Target, the tRNA threonylcarbamoyladenosine biosynthesis protein TsaE from a Planctomycetota bacterium: MHPKPTFPDHFADGAGQWEVHLPDLTATQALGESIGNIAKPGLVVALVGELGAGKTSLVQGLAKGLGVPDPGQVTSPTFTLLMEHHGRLPLYHADGYRLKNPWEWVDLGGDEALASGGVICIEWPDKLGQFLPEKHLRISLIHAGCGGRQATLQWHN

Starting design, a 64-residue minibinder: MYSPLAKKAFRRQARVVELHQQGASDEELFARFGYTRPSVDFILEEFRRDPEGTFRRLAEKLAQ

Co-folded model of the target and the binder:
């Protein structure tokens, strides 16, 4: 049995900050799975990190926790910008890297995804500017040496 | 070819403009669509800047 990260008491209620060391990308996927297991309708996850920091691995874990079939096929939607997957809640996976302007979020159906009651996971979230929902779980992934990552999870409200 | 989600977004944008033309205040529009206040602001600013272009753009997108 692989240990999964457990959240601090009341973190699932939408408050606080939590830091965790992730020794490898499997641990990053396990963090994502734990989030997916507790995700409530309307959750917005904002993923920050350099290319290769593990953002897409975390989304694959999130998809697994939500019960999306074949979560390993979840890849960054860089060219399509916004993709929908179907689990116990809809999972919308967005990538802001190629956004030319933040308002393109409106045309992609970002607000309709928000209204759906699904989970929205956004890579490169600062590219959305004012269109990034104020209420979200922000996750920063920073390389920590020896193949590991430091994750900081912070609720914004 | 636009996704179903994008087409829903285009229909919503058209609805925001329609209600605005019927006299809905910005606050009434925000209240009705309130979770996306910056998006409503953007839609109305685009319409005010270019009313004919906004209708043309939305019609073209919905036809695809």
């Amino acid at each position: 049995m692989h240990p999964k990260p457990t959240f601090p008491d009341h973190f699932a209620d939408g408050a606080g900050q939590w830091e965790v060391h992730l020794p490898d990308l499997t641990a990053t996927q396990a963090l994502g799975e734990s989030i997916g297991n507790i995700a409530k309708p309307g959750l917005v996850v904002a993923l920050v990190g350099e290319l290769g920091a593990g953002k897409t691995s975390l989304v694959q874990g999130l998809a697994k926790g939500l019960g999306v079939p074949d979560p390993g096929q979840v890849t960054s939607p860089t060219f399509t910008l916004l993709m929908e997957h179907h689990g116990r809640l809809p999972l919308y996976h967005a990538d802001g890297y190629r956004l030319k302007n933040p308002w393109e979020w409106v045309d992609l159906g970002g607000d309709e995804a928000l209204a759906s009651g699904g989970v929205i996971c956004i890579e490169w979230p600062d590219k959305l500017g004012q269109f990034l929902p104020e209420k979200h779980l922000r996750i920063s992934l920073i390389h920590a040496g020896c193949g590991g990552r430091q994750a900081t999870l912070q609720w914004h409200n | 070819m636009y996704s179903p989600l994008a087409k829903k977004a285009f229909r919503r944008q058209a609805r925001v403009v329609e209600l605005h033309q019927q006299g809905a205040s910005d606050e009434e529009l925000f209240a009705r669509f309130g979770y996306t206040r910056p998006s409503v602001d953007f839609i109305l600013e685009e319409f005010r800047r270019d009313p004919e272009g906004t209708f043309r753009r939305l019609a073209e997108k919905l036809a695809q």

The site combines a helical stretch of the target, from Trp103 to Ala115, with strand residues Leu82 and Tyr92 and loop residues Gln130, Phe131 and Pro133. It offers hydrophobic surface alongside the acidic Asp107, Asp111 and Glu112. All structures and binding effects described here come from computation rather than measurement.

## Step 1: positions 8 and 35

Introduce Lys8→Arg and Tyr35→Gln, and the prediction is a decline in binding from the starting design. Arg8, in the binder's first helix, adds a salt bridge to target Glu112. However, loop residue Tyr35 rests against target Asp111 and Ala115, whereas glutamine only grazes Leu114 and Ala115. Binder Gln13 and Phe42 also lose contacts. The lost ring may outweigh the new charge pair, and the starting design is kept.

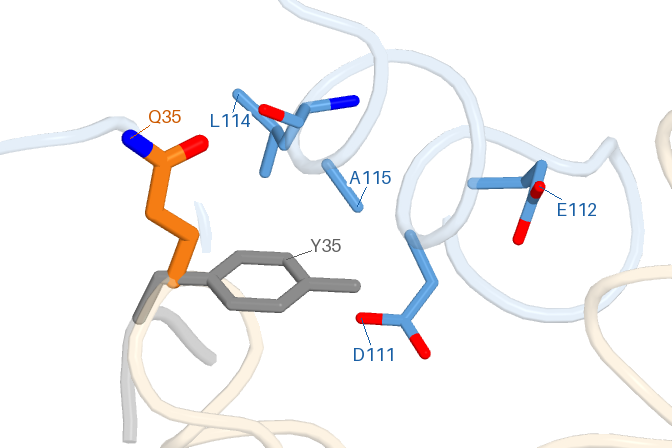
Tyr35→Gln beside target Asp111, Glu112, Leu114 and Ala115, with the old side chain gray, the new one orange and target residues blue. In every panel, a dashed line is a polar contact in that particular model; the text counts only contacts that most of the models share.

## Step 2: positions 5 and 42

For Leu5→Asp with Phe42→Tyr, predicted affinity falls far below the best design so far. Leu5, in the first helix, nestles among target Leu82, Tyr92, Gly109, Glu112 and Ala113. Phe42, in the third, lies against target Trp103, Val106 and Phe131. The variant cannot be placed reliably, plausibly because both largely nonpolar patches receive polar groups.

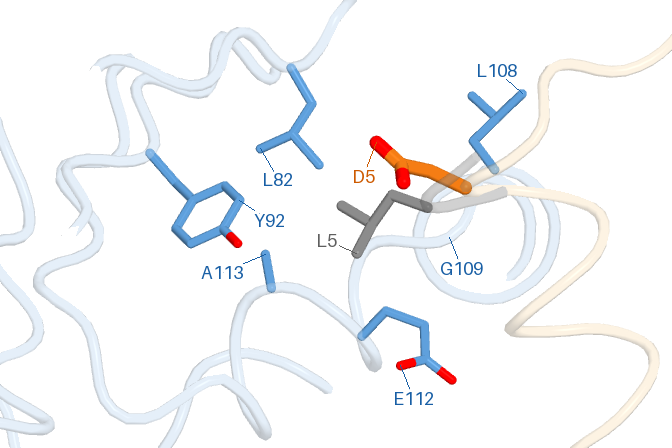
Leu5→Asp among target Leu82, Tyr92, Gly109, Glu112 and Ala113.

## Step 3: positions 8 and 36

Lys8→Asn and Thr36→Lys, applied to this binder, yield a far looser predicted complex. Lys8 originally leans on target Glu112, and loop residue Thr36 brushes Asp111 and Leu114. No dependable arrangement emerges for the variant. Losing a long, positive side chain near Glu112 or crowding the loop could each contribute.

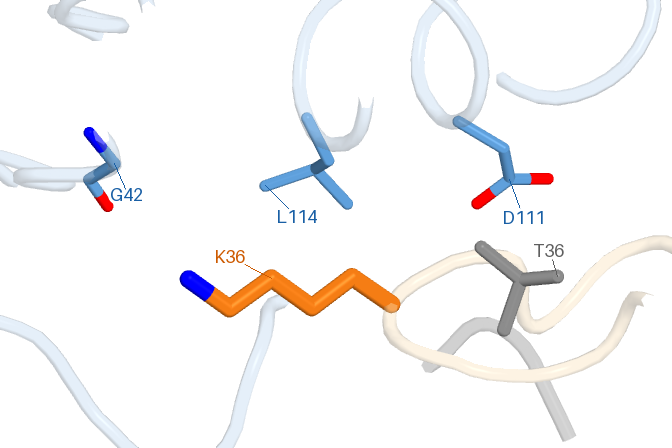
Thr36→Lys, overlaid on the earlier design's pose, near target Gly42, Asp111 and Leu114.

## Step 4: positions 5 and 10

In short, Leu5→Asn with Phe10→Glu is predicted to bind much worse, and its position on the target is uncertain. Asparagine is close to leucine in size but poorly suited to its nonpolar surroundings. Phe10, in the first helix, sits against target Asp107, which a glutamate would probably repel.

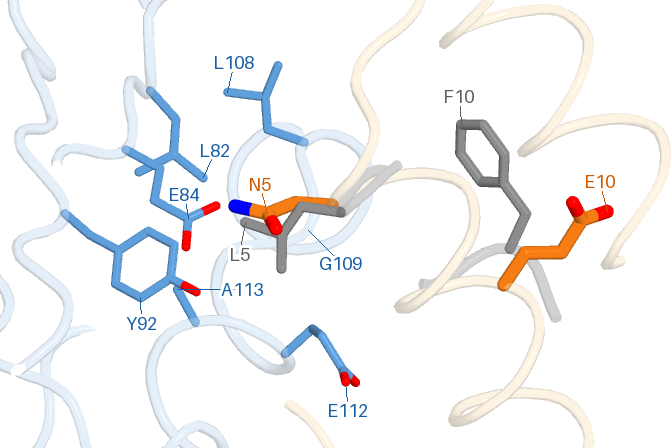
Leu5→Asn and Phe10→Glu, with target residues including Leu82, Tyr92, Leu108 and Glu112.

## Step 5: positions 5 and 42

Under Leu5→Ala and Phe42→Leu, the modelled interface becomes far weaker, again without a trustworthy placement. Both new side chains are nonpolar but smaller. Hydrophobic character alone therefore seems insufficient: the patch at target Leu82, the one at Trp103, or both may need filling.

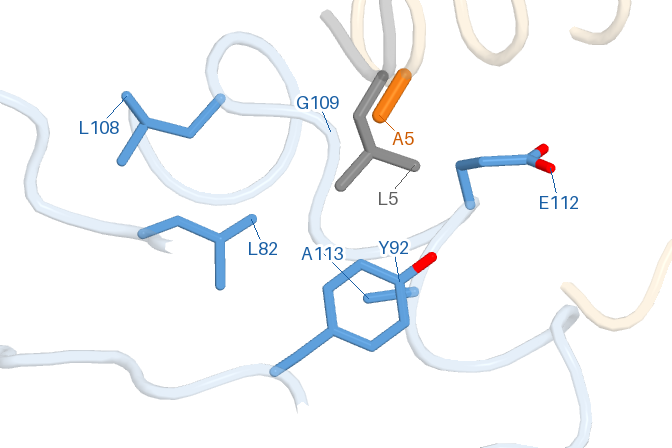
Leu5→Ala facing target Leu82, Tyr92, Leu108 and Ala113.

## Step 6: positions 8 and 16

Introduce Lys8→Arg and Val16→Met, and the result is an improvement in predicted binding. Arg8 only skims target Glu84 and Glu112, position 16 in the first helix makes no lasting contact before or after, and binder Gln13 slips off target Val106. These contacts do not explain the gain, though the result suggests that Tyr35→Gln was the liability in step 1. Both replacements are carried forward.

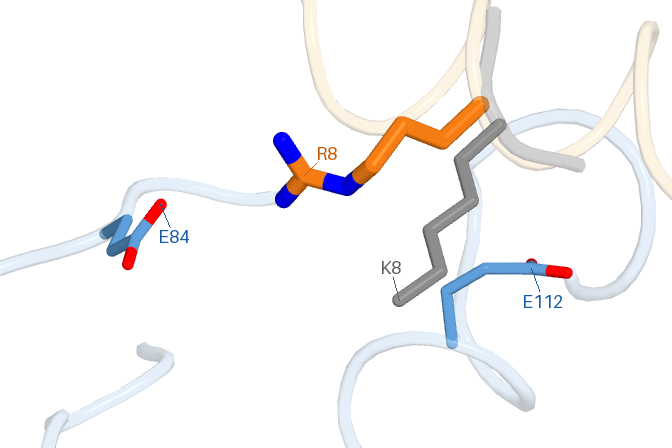
Lys8→Arg near target Glu84 and Glu112.

## Step 7: positions 3 and 24

With Ser3→Thr and Ala24→Leu, computed affinity improves over the best design so far. Neither loop position touches the target consistently in either form, and binder Gln13 loses its hydrogen bond to target Asp107. An effect on the binder's own conformation is possible but unproven. Both replacements are retained.

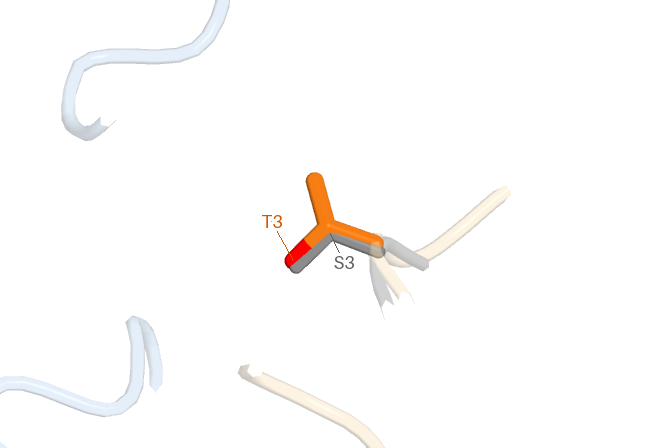
Ser3→Thr, with no target residue close enough to draw.

## Step 8: positions 10 and 38

Phe10→Trp and Pro38→Asn together yield a binder predicted to hold far more loosely. Trp10 trades packing on target Asp107 for a hydrogen bond to its backbone. Asn38, in the third helix, keeps proline's contacts with target Gln130 and Phe131 and bonds to the Gln130 backbone. Binder Gln13 and Arg57 gain polar links to Asp107, but Thr36 loses a hydrogen bond it has by now formed with target Asp111. That loss, or the loss of proline's rigidity, may cost more than the new bonds supply.

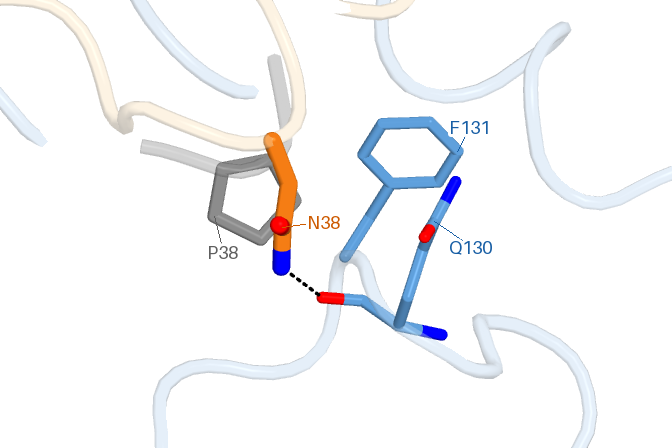
Pro38→Asn against target Gln130 and Phe131.

## Step 9: positions 9 and 42

The short version for Ala9→Lys and Phe42→Tyr: likely much worse binding, with no reliable model of the complex. Ala9, in the first helix, lightly touches target Val106, Gly109 and Glu112, so lysine may lack room despite its complementary charge. Tyr42, as in step 2, would bring a hydroxyl to a hydrophobic patch.

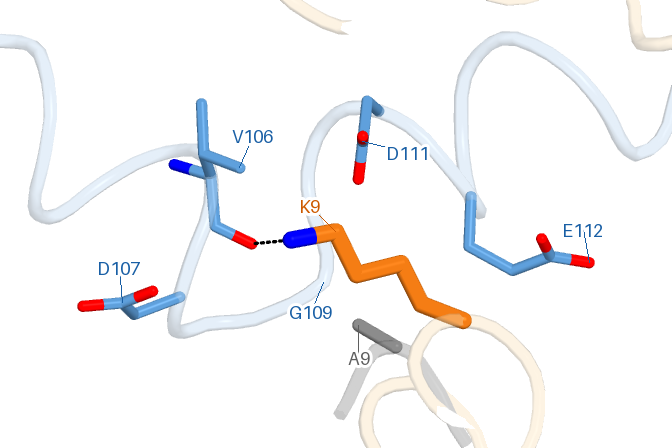
Ala9→Lys near target Val106, Asp107, Gly109, Asp111 and Glu112.

## Step 10: positions 5 and 34

Under Leu5→Arg and Gly34→Pro, the interface is expected to become much weaker. Arg5 forms a salt bridge with target Glu84 and a hydrogen bond with Tyr92, but gives up leucine's packing on Leu82 and Glu112. Loop residue Pro34, like glycine, only grazes the target near Ala115, and may strain the backbone. Polar links appear to be a poor substitute for leucine's fit.

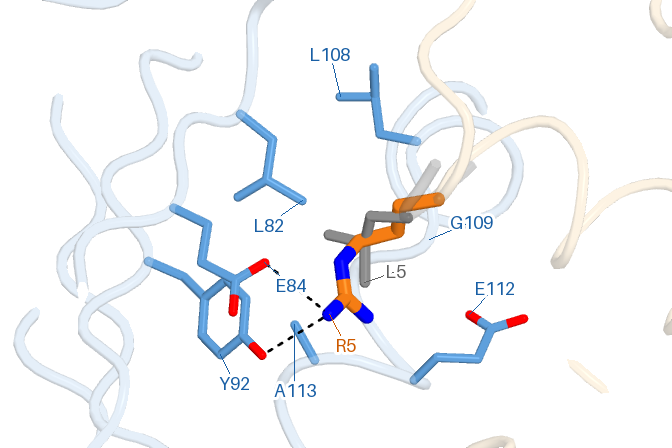
Leu5→Arg among target Leu82, Glu84, Tyr92, Gly109 and Glu112.

## Step 11: positions 6 and 10

Introduce Ala6→Asp and Phe10→Trp, and predicted binding declines sharply. Ala6, in the first helix, fits against target Leu108, whereas aspartate makes only glancing contact and brings negative charge near Asp107. Trp10 again exchanges packing for a bond to the Asp107 backbone. Either change could be responsible.

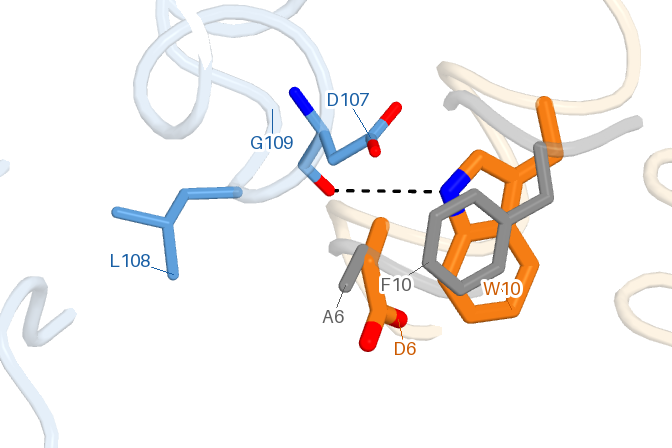
Ala6→Asp and Phe10→Trp beside target Asp107, Leu108 and Gly109.

## Step 12: positions 10 and 33

For Phe10→Asn with Phe33→Ile, computed affinity drops well below the best design so far. Asn10 loses hold of target Asp107, and Ile33, in the second helix, loses phenylalanine's faint contact with target Ala115. Added packing by binder Leu5, Arg8 and Ser39 does not compensate. Removing two aromatic rings might also disturb the binder's fold.

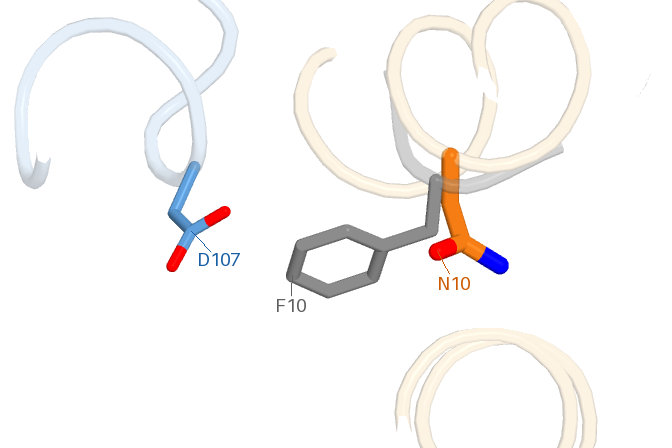
Phe10→Asn beside target Asp107.

## Step 13: positions 34 and 39

Gly34→Trp and Ser39→His, applied to this binder, yield a much looser modelled complex. Trp34 settles against target Ala115. His39, in the third helix, hydrogen-bonds to target Trp105 and presses on Asp111 and Phe131, but serine's bond to Asp111 disappears. So do a bond from binder Thr36 to Asp111 and the contact of binder Ile43 with target Val106, suggesting that the added bulk displaces neighbours.

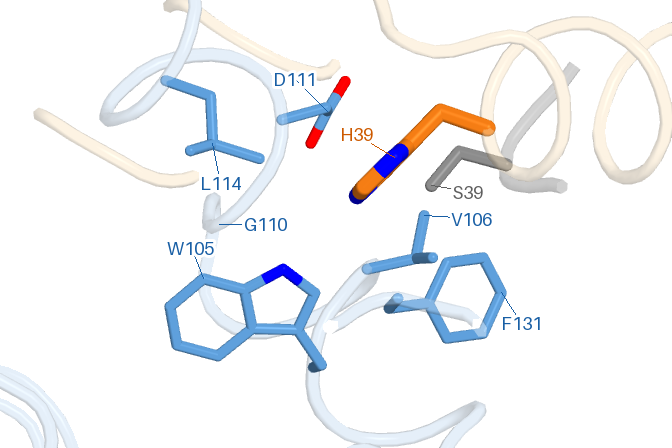
Ser39→His among target Trp105, Val106, Asp111 and Phe131.

## Step 14: positions 5 and 36

Put briefly, Leu5→Ala with Thr36→Asn is predicted to bind worse. Ala5 scarcely reaches the patch at target Leu82 that leucine fills. Asn36 keeps the backbone hydrogen bond to target Asp111 and swaps threonine's side-chain bond for one to the Phe131 backbone, plus packing on Pro133. The decline is milder than in step 5, consistent with a contribution from Phe42, although the designs also differ elsewhere.

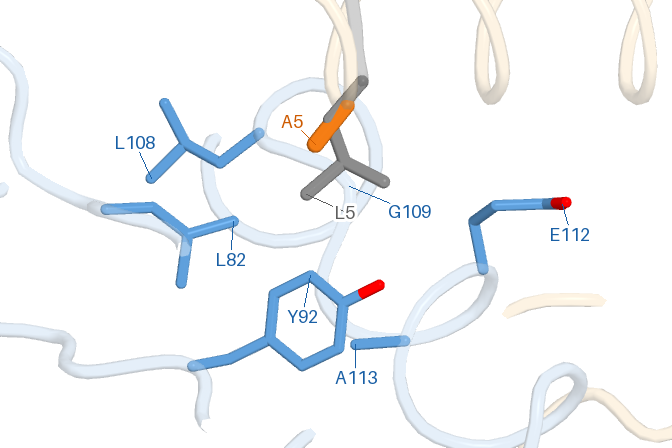
Leu5→Ala opposite target Leu82, Tyr92, Leu108 and Gly109.

## Step 15: positions 34 and 39

Under Gly34→Glu and Ser39→Tyr, the predicted interface weakens greatly. Glu34 just reaches target Ala115 and adds negative charge near an acidic surface. Tyr39 lies against target Val106 and Asp111 but, like histidine, forfeits serine's hydrogen bond. Binder Leu5, Arg8 and Tyr35 gain packing while Ala6, Arg12 and Pro38 lose some, hinting that the binder shifts to accommodate the ring.

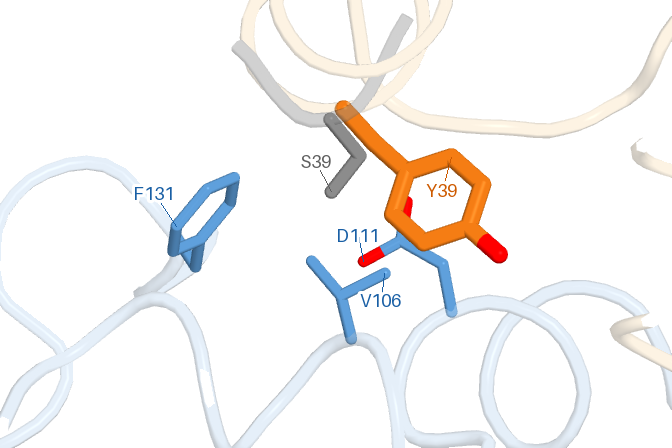
Ser39→Tyr against target Val106, Asp111 and Phe131.

## Step 16: positions 41 and 47

Introduce Asp41→Glu and Phe47→Tyr, and predicted binding improves. Both sit in the third helix without persistent target contact, before or after, so the contacts offer no explanation. Glutamate generally suits helices better than aspartate and may steady the one carrying Phe42. Both replacements are kept.

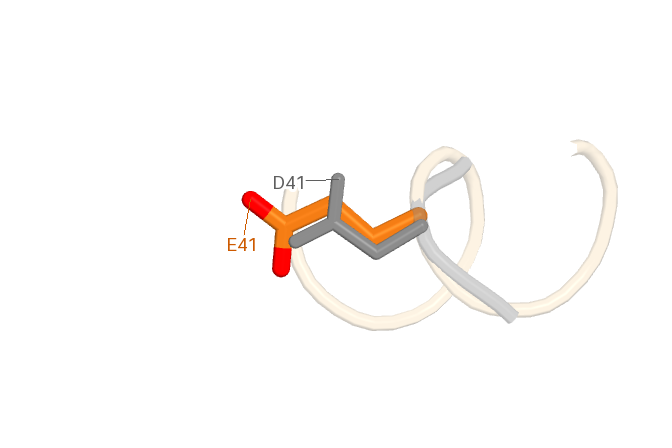
Asp41→Glu, with no target residue near enough to show.

## The resulting design

The best design overall: MYTPLAKRAFRRQARMVELHQQGLSDEELFARFGYTRPSVEFILEEYRRDPEGTFRRLAEKLAQ

It carries Ser3→Thr, Lys8→Arg, Val16→Met, Ala24→Leu, Asp41→Glu and Phe47→Tyr. Its predicted binding is far better than the starting design's, and its interface is modelled with confidence.

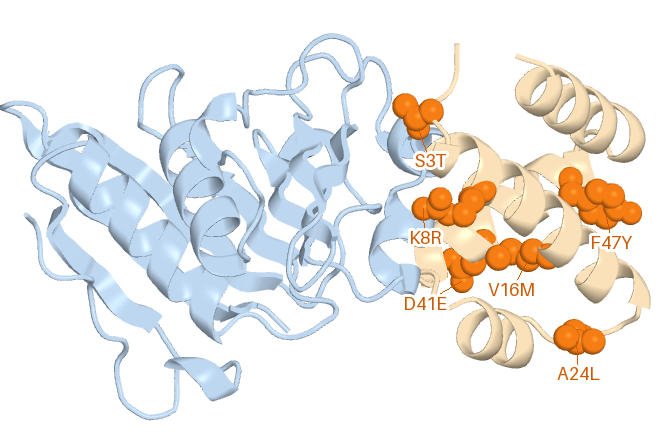
The final complex, target pale blue and binder pale orange, with side chains that differ from the start as orange spheres.

Because replacements came in pairs, individual roles remain inferences. The predictions favor two hydrophobic anchors on the binder: leucine at 5, against target Leu82 and Tyr92, and phenylalanine at 42, supported by Ile43, against the patch of Trp103, Val106 and Phe131. They also favor Phe10 on target Asp107, Tyr35 on Asp111 and Glu112, and Pro38 on Gln130 and Phe131. The target's acids take small hydroxyl donors, Thr36 and Ser39 for Asp111, and positive partners, Arg12 for Glu112 and Lys61 for Asp107.

The changes to avoid, on these predictions, are shrinking the anchors or making them polar, enlarging positions 6, 9, 34 or 39, and placing acids near the target's own. Extra hydrogen bonds and salt bridges do not by themselves signal a better design. The modelled gains come from preserving the central contacts and adjusting residues at the interface's edge or away from it.